User: The target is a STAS-like domain-containing protein from Succinivibrio sp.: MAHVIKTVVLPDGALASRKNAIPYRQEILQILSENSDGLVNIDLKGVKTISGSFADECIGVLVMQIGFENLIKRIKLINGSQNVVRSIADAINIRKLEMSSQI

The starting binder is a nanobody: QVQLQESGGGLVQAGGSLRLSCAASGSISRFDDMDWDRQAPGKQRELVATIFWVGITFYADSVKGRFTISRDNAKNTVYLQMNSLKPEDTAVYYCNARQQVGPDTFAEYWGQGTQVTVSS

In silico complex, binder last:
Amino acid sequence: MAHVIKTVVLPDGALASRKNAIPYRQEILQILSENSDGLVNIDLKGVKTISGSFADECIGVLVMQIGFENLIKRIKLINGSQNVVRSIADAINIRKLEMSSQI
Amino acid sequence: QVQLQESGGGLVQAGGSLRLSCAASGSISRFDDMDWDRQAPGKQRELVATIFWVGITFYADSVKGRFTISRDNAKNTVYLQMNSLKPEDTAVYYCNARQQVGPDTFAEYWGQGTQVTVSS
Repeated sequence: MAHVIKTVVLPDGALASRKNAIPYRQEILQILSENSDGLVNIDLKGVKTISGSFADECIGVLVMQIGFENLIKRIKLINGSQNVVRSIADAINIRKLEMSSQI
Repeated sequence: QVQLQESGGGLVQAGGSLRLSCAASGSISRFDDMDWDRQAPGKQRELVATIFWVGITFYADSVKGRFTISRDNAKNTVYLQMNSLKPEDTAVYYCNARQQVGPDTFAEYWGQGTQVTVSS
């Protein structure tokens, strides 16, 4: 059973800015790099909507940095709506496919 | 033609467990997400759980910690492990699959449902 290392809380409201996503990705990556196992919770309670660009920069890019399998076993999305979770899942899938094709 | 077939329903006492299966057949090898929904008599159909292609999951609050959705891609099968069952979980459980067929267009497929009855 994996334990939770830390929870990263995403901002309230409509998340659309790729630039604003970067600090959250950096925080997630730092926690994962400082801990060899365990989970990071990503708390989506306040997120009303999330653009593909924010989802990609915040989470999707991590596929390129730590790999798909490592990302999936190390993060857990909590308190999000189905549509917000779907947007993040889609961003992960797009980056996973990009790694496969390199085109 | 895609077909979804649920199985594994039945009668169980409160506190018990059941495992539902949803097998997909036809020419489709991939779905973007698969859901379990349920409908109790006289109630609206409600989402229970979703598994996305990448393995990320979503659960309704009423089932968190008790139900686990999983998939076996080699068998095109999605499972719902239901533990600590309550009488309130009594419903027909439906499998649903969505497949992207265009930029913003999804095809949606439903199974016929399987009855779960939890006695007190």

Where do they meet?

Model: On a largely helical patch of the target. In the binder's CDR2, F52 lies against target V85, R86 and A89, V54 against F68, A89 and N93, I56 against I72, L77 and A89, and F58 against S81 and Q82. Target Q82 also touches binder L47 and hydrogen-bonds to binder T50, while target R86 forms a salt bridge with binder D33.

Numbering is sequential along each chain. All structures and binding changes here are computed, not measured.

User: Is it true that the binder substitution F52→Y leaves binding unaffected?

Model: No, predicted binding drops. The variant has no reliable pose, perhaps because the added hydroxyl is awkward beside target V85, R86 and A89.

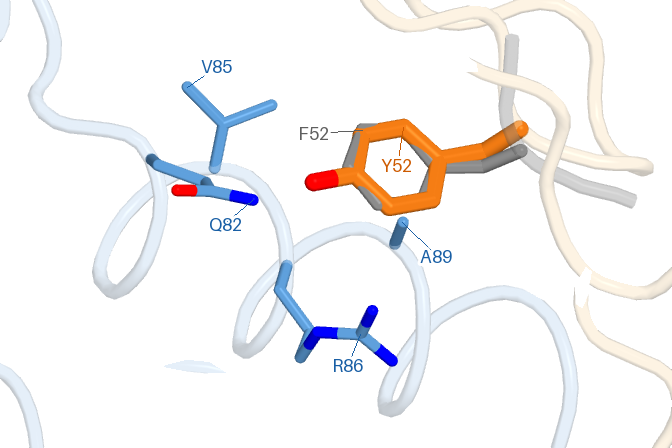
F52→Y, old side chain gray and new orange, with target Q82, V85, R86 and A89 in blue. The close-ups each come from a single predicted structure, whose polar contacts are dashed; only those that persist from model to model count as bonds in the text.

User: Does D33→S/T50→G/F58→M improve binding?

Model: No, it is predicted to bind far worse, with no dependable pose. It removes the side chains that bond to target R86 and Q82 and the ring against S81, so any of these could matter.

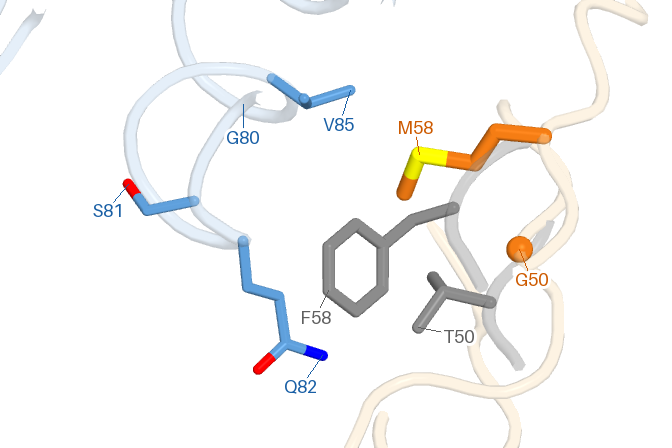
T50→G/F58→M near target G80, S81, Q82 and V85.

User: Is R30→G/F52→K/I56→L enhancing, neutral or detrimental?

Model: Strongly detrimental in the prediction, with placement uncertain. Lysine may be a poor match for nonpolar target V85 and A89, but its effect is not isolated.

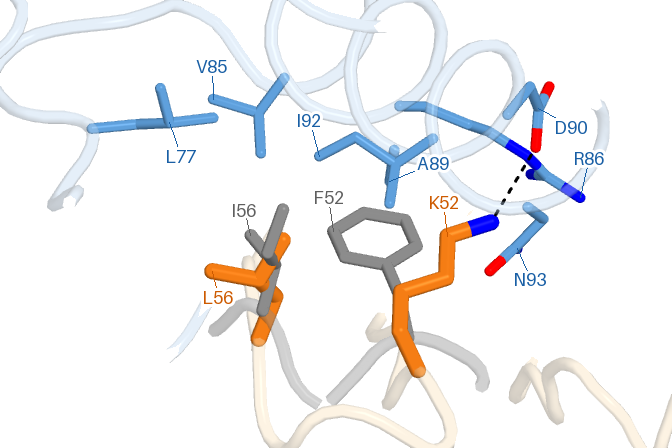
F52→K/I56→L near target L77, V85, R86 and A89.

User: Is V54→W/T57→M/F58→H better, worse or the same?

Model: Far worse, as modelled, and not reliably docked. Tryptophan might crowd target F68 and A89, or histidine might cover S81 and Q82 less well.

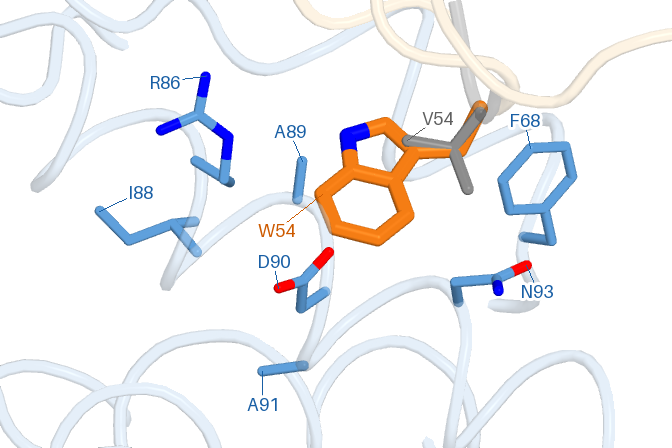
V54→W overlaid on the earlier pose, near target F68, A89 and N93.

User: Is V54→L favourable or unfavourable?

Model: Unfavourable, by prediction. No clear pose emerges, but the space by target F68, A89 and N93 may suit the shorter valine.

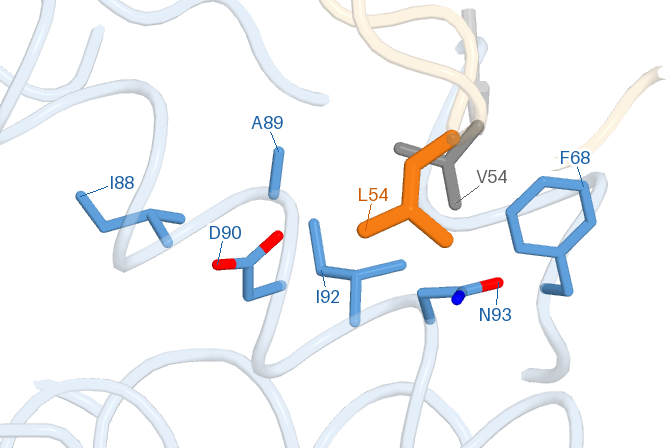
V54→L overlaid on the earlier pose, near target F68, A89 and N93.

User: What would you expect from T50→E?

Model: Much weaker predicted binding, without a settled pose. A longer, charged side chain probably cannot reproduce threonine's hydrogen bond to target Q82.

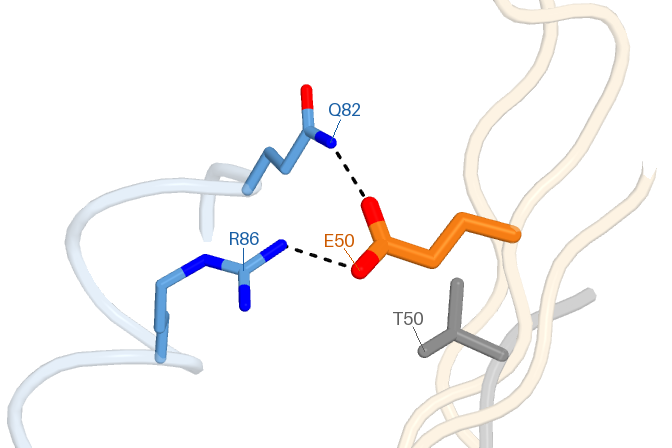
T50→E near target Q82 and R86.

User: Would R30→H leave binding unchanged?

Model: No, binding is expected to fall. Binder R30 only grazes target N93 and the variant's placement is uncertain, so contacts do not explain this.

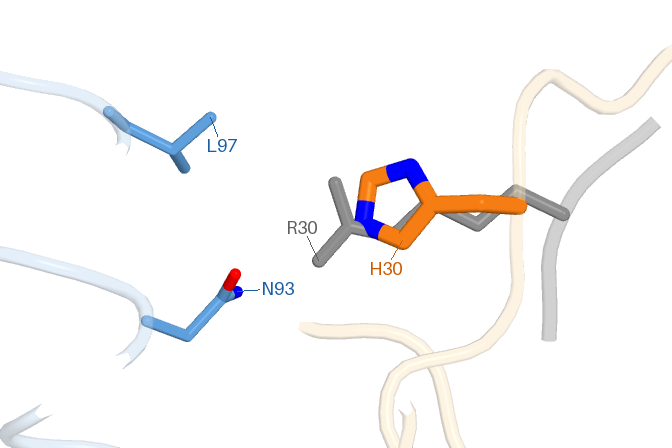
R30→H near target N93 and L97.

User: Does I56→W make it bind better?

Model: No, modelled binding is worse, with no trustworthy pose. Isoleucine fits among hydrophobic target I72, L77 and A89, where tryptophan may be too bulky.

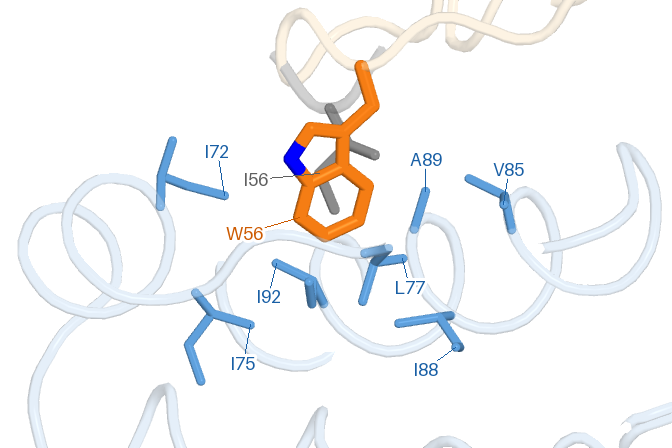
I56→W near target I72, L77, A89 and I92.

User: How would you classify R30→S/V54→F/G55→D?

Model: As detrimental to predicted affinity, with the pose unresolved. Phenylalanine could crowd target F68, and replacing glycine, which has no steady target contact, could strain the loop.

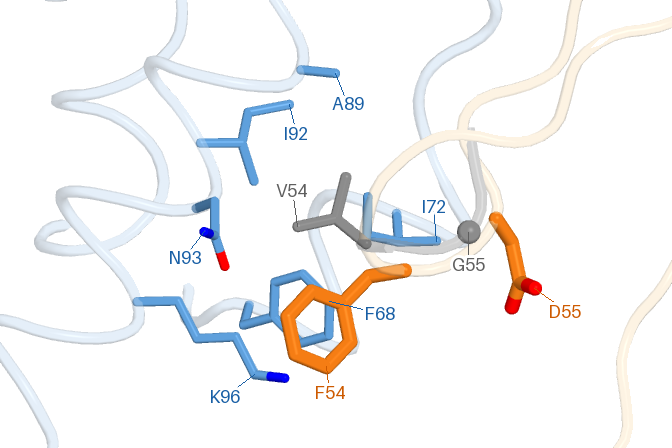
V54→F/G55→D overlaid on the earlier pose, near target F68, I92 and N93.

User: How does T50→V/F52→Y/T57→S compare with the current lead?

Model: It is predicted to be far worse, and cannot be placed confidently. The drop exceeds that for F52→Y alone, possibly because valine lacks the hydroxyl to bond with target Q82.

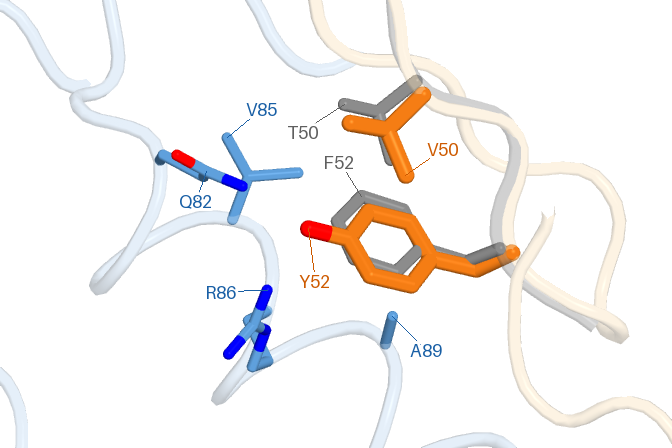
T50→V/F52→Y near target Q82, V85, R86 and A89.

User: Is D35→N/F58→Q/R98→Y favourable or not?

Model: Very unfavourable in the model, with no firm pose. It removes binder R98's positive charge near target R86, but losing the ring against target S81 and Q82 may outweigh any relief.

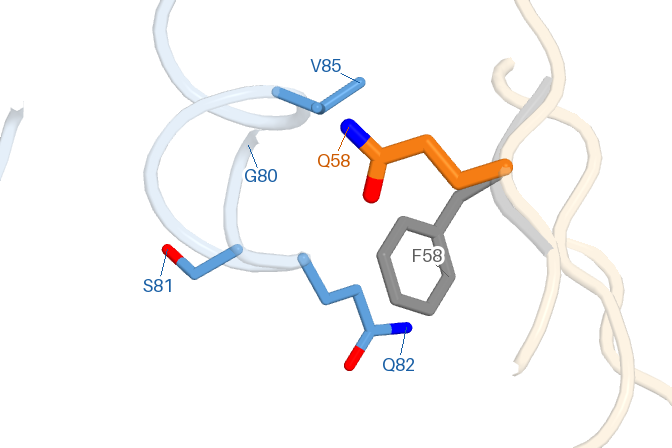
F58→Q overlaid on the earlier pose, near target S81, Q82 and V85.

User: What might T57→V do, if anything?

Model: It is expected to strengthen binding, and replaces the starting design as the current lead. Swapping a hydroxyl for a methyl keeps the shape, and both residues merely brush target V85, so contacts leave the gain unexplained.

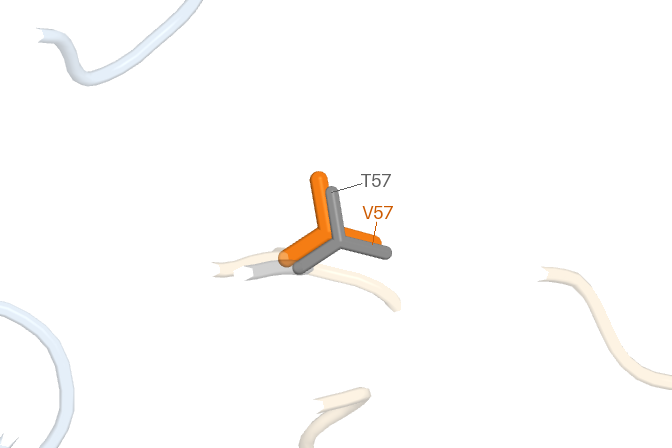
T57→V, with no target residue near enough to draw.

User: Is binding indifferent to D33→Y?

Model: No, computed binding falls sharply, and the pose is uncertain. Tyrosine cannot form the salt bridge with target R86, and its rigid ring may fit poorly there.

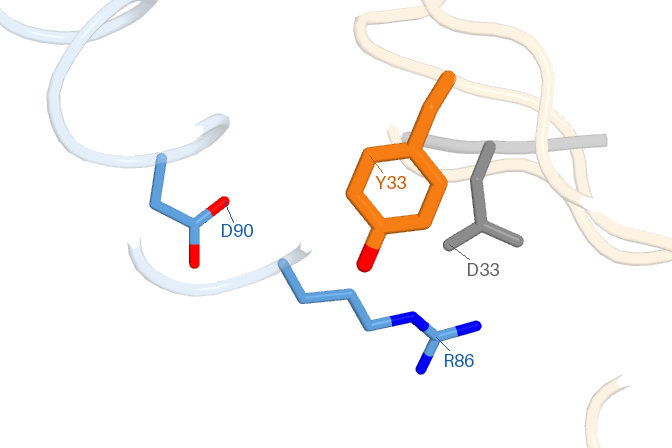
D33→Y near target R86 and D90.

User: Does F58→Y help?

Model: Yes, predicted binding goes up, and the substitution is kept. The ring still rests on target S81 and Q82 and now reaches V85, which may account for the gain.

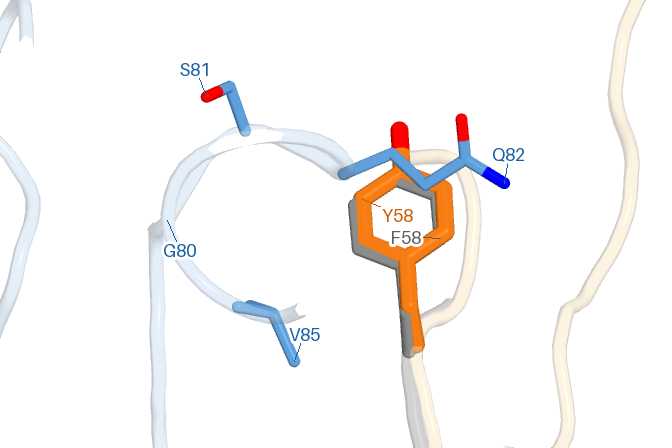
F58→Y near target G80, S81, Q82 and V85.

User: Is W53→I/T105→R enhancing, neutral or detrimental?

Model: Enhancing, as modelled, so both join the current lead. Binder W53 only skims target N93 and K96, whereas the smaller I53 settles against N93, although binder I56 loses a contact with target I92. Position 105 has no steady contact either way, but neither substitution is isolated.

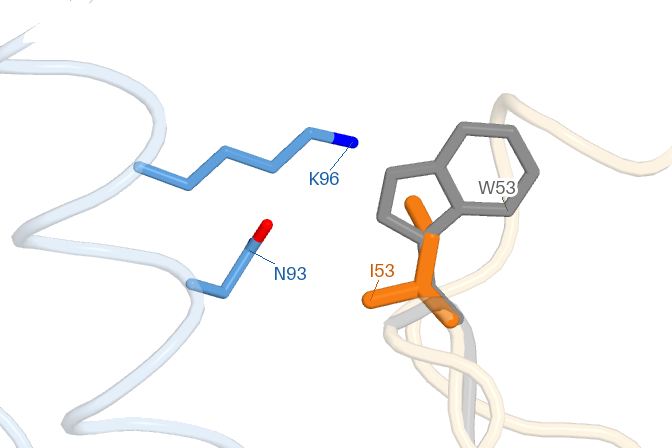
W53→I near target N93 and K96.

User: On this lead, is F52→Y better, worse or the same?

Model: Worse, by prediction. Y52 keeps target R86 and A89 but loses V85. Binder T50's hydrogen bond to Q82 and I53's contact with N93 also go, apparently outweighing gains by binder I56 on A89 and Y58 on V85, a contact that comes and goes.

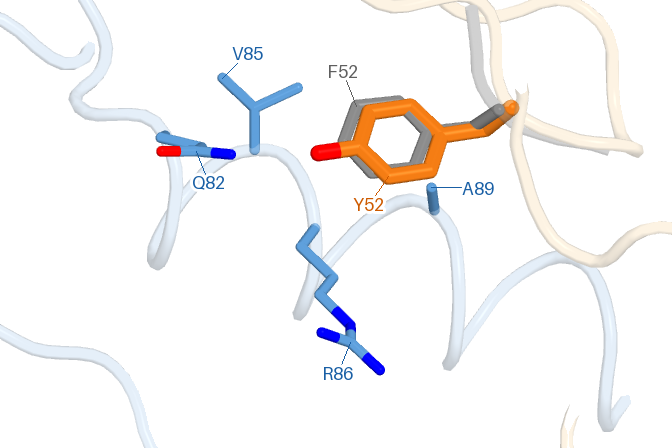
F52→Y near target Q82, V85, R86 and A89.

User: Is F52→Y/Y58→F/R105→T favourable or unfavourable?

Model: Unfavourable for computed binding. Both rings touch target V85 and binder I56 gains A89, but the hydrogen bond to target Q82 is again missing. That loss or either reversion could contribute.

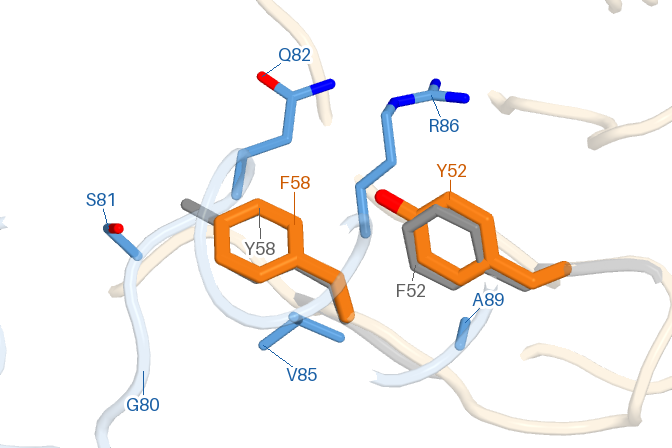
F52→Y/Y58→F near target S81, Q82, V85, R86 and A89.

User: What do you expect of D33→R/F52→Y?

Model: Weaker predicted binding, so the current lead stays. The salt bridge with target R86 gives way to two neighbouring positive charges, which presumably repel. Binder Y52 loses V85 and T50 loses its bond to Q82, although I56 gains target A89 and I92, and Y58 gains V85.

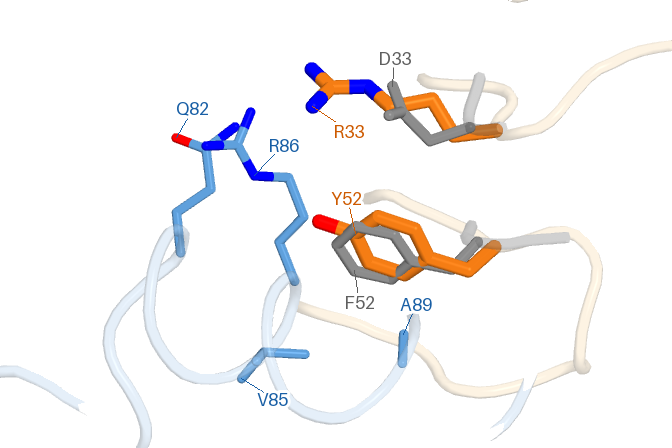
D33→R/F52→Y near target Q82, V85, R86 and A89.

User: Would D33→R/F52→Y/Q100→K leave binding unaffected?

Model: No, predicted binding rises, and all three are carried forward. The contacts change much as in the previous round, including the like charges at target R86, and binder I53 also loses target N93. Only Q100→K separates the two sequences, so it appears to tip the balance in this background. K100 has no steady target contact, however, so the reason is unclear.

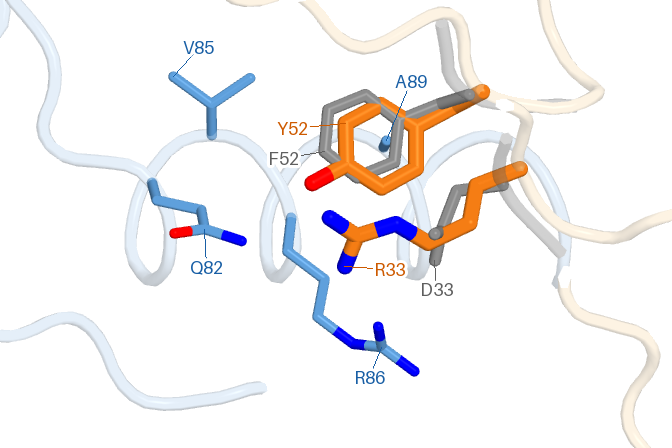
D33→R/F52→Y beside target Q82, V85, R86 and A89.

User: Which design is best overall?

Model: That latest variant, predicted to bind far better than the start: QVQLQESGGGLVQAGGSLRLSCAASGSISRFDRMDWDRQAPGKQRELVATIYIVGIVYYADSVKGRFTISRDNAKNTVYLQMNSLKPEDTAVYYCNARQKVGPDRFAEYWGQGTQVTVSS

It carries D33→R/F52→Y/W53→I/T57→V/F58→Y/Q100→K/T105→R. Its confidently modelled interface includes a hydrogen bond from binder framework K64 to target N79.

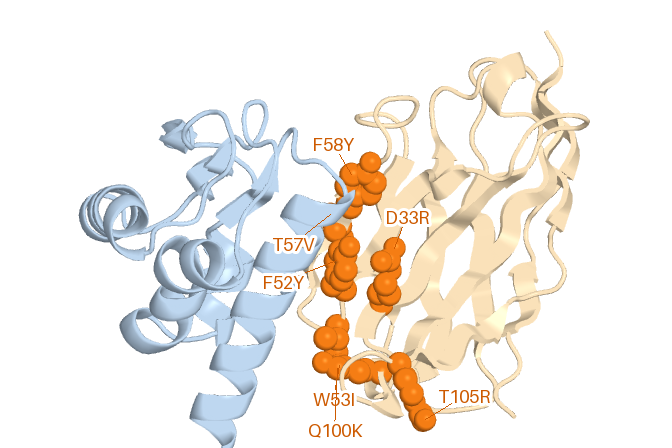
The final complex, target pale blue and binder pale orange, with side chains that differ from the start as orange spheres.

User: What does this target want from a binder?

Model: The predictions favour an interface carried by CDR2, with framework L47 and K64 in support. Compact, branched hydrophobic residues suit binder positions 54 and 56, which together cover target F68, I72, L77, A89 and I92. Aromatic rings suit 52, against target R86 and A89, and 58, preferably tyrosine, against S81, Q82 and V85. Valine is favoured at 57, and I53 with R105 as a pair.

Phenylalanine beats tyrosine at 52 as a single change. Y52 and R33 come out ahead only together with K100, which suggests that the salt bridge to target R86 is dispensable in that setting.

The predictions argue for keeping T50, and against larger residues at 54 or 56, histidine at 30 and tyrosine at 33.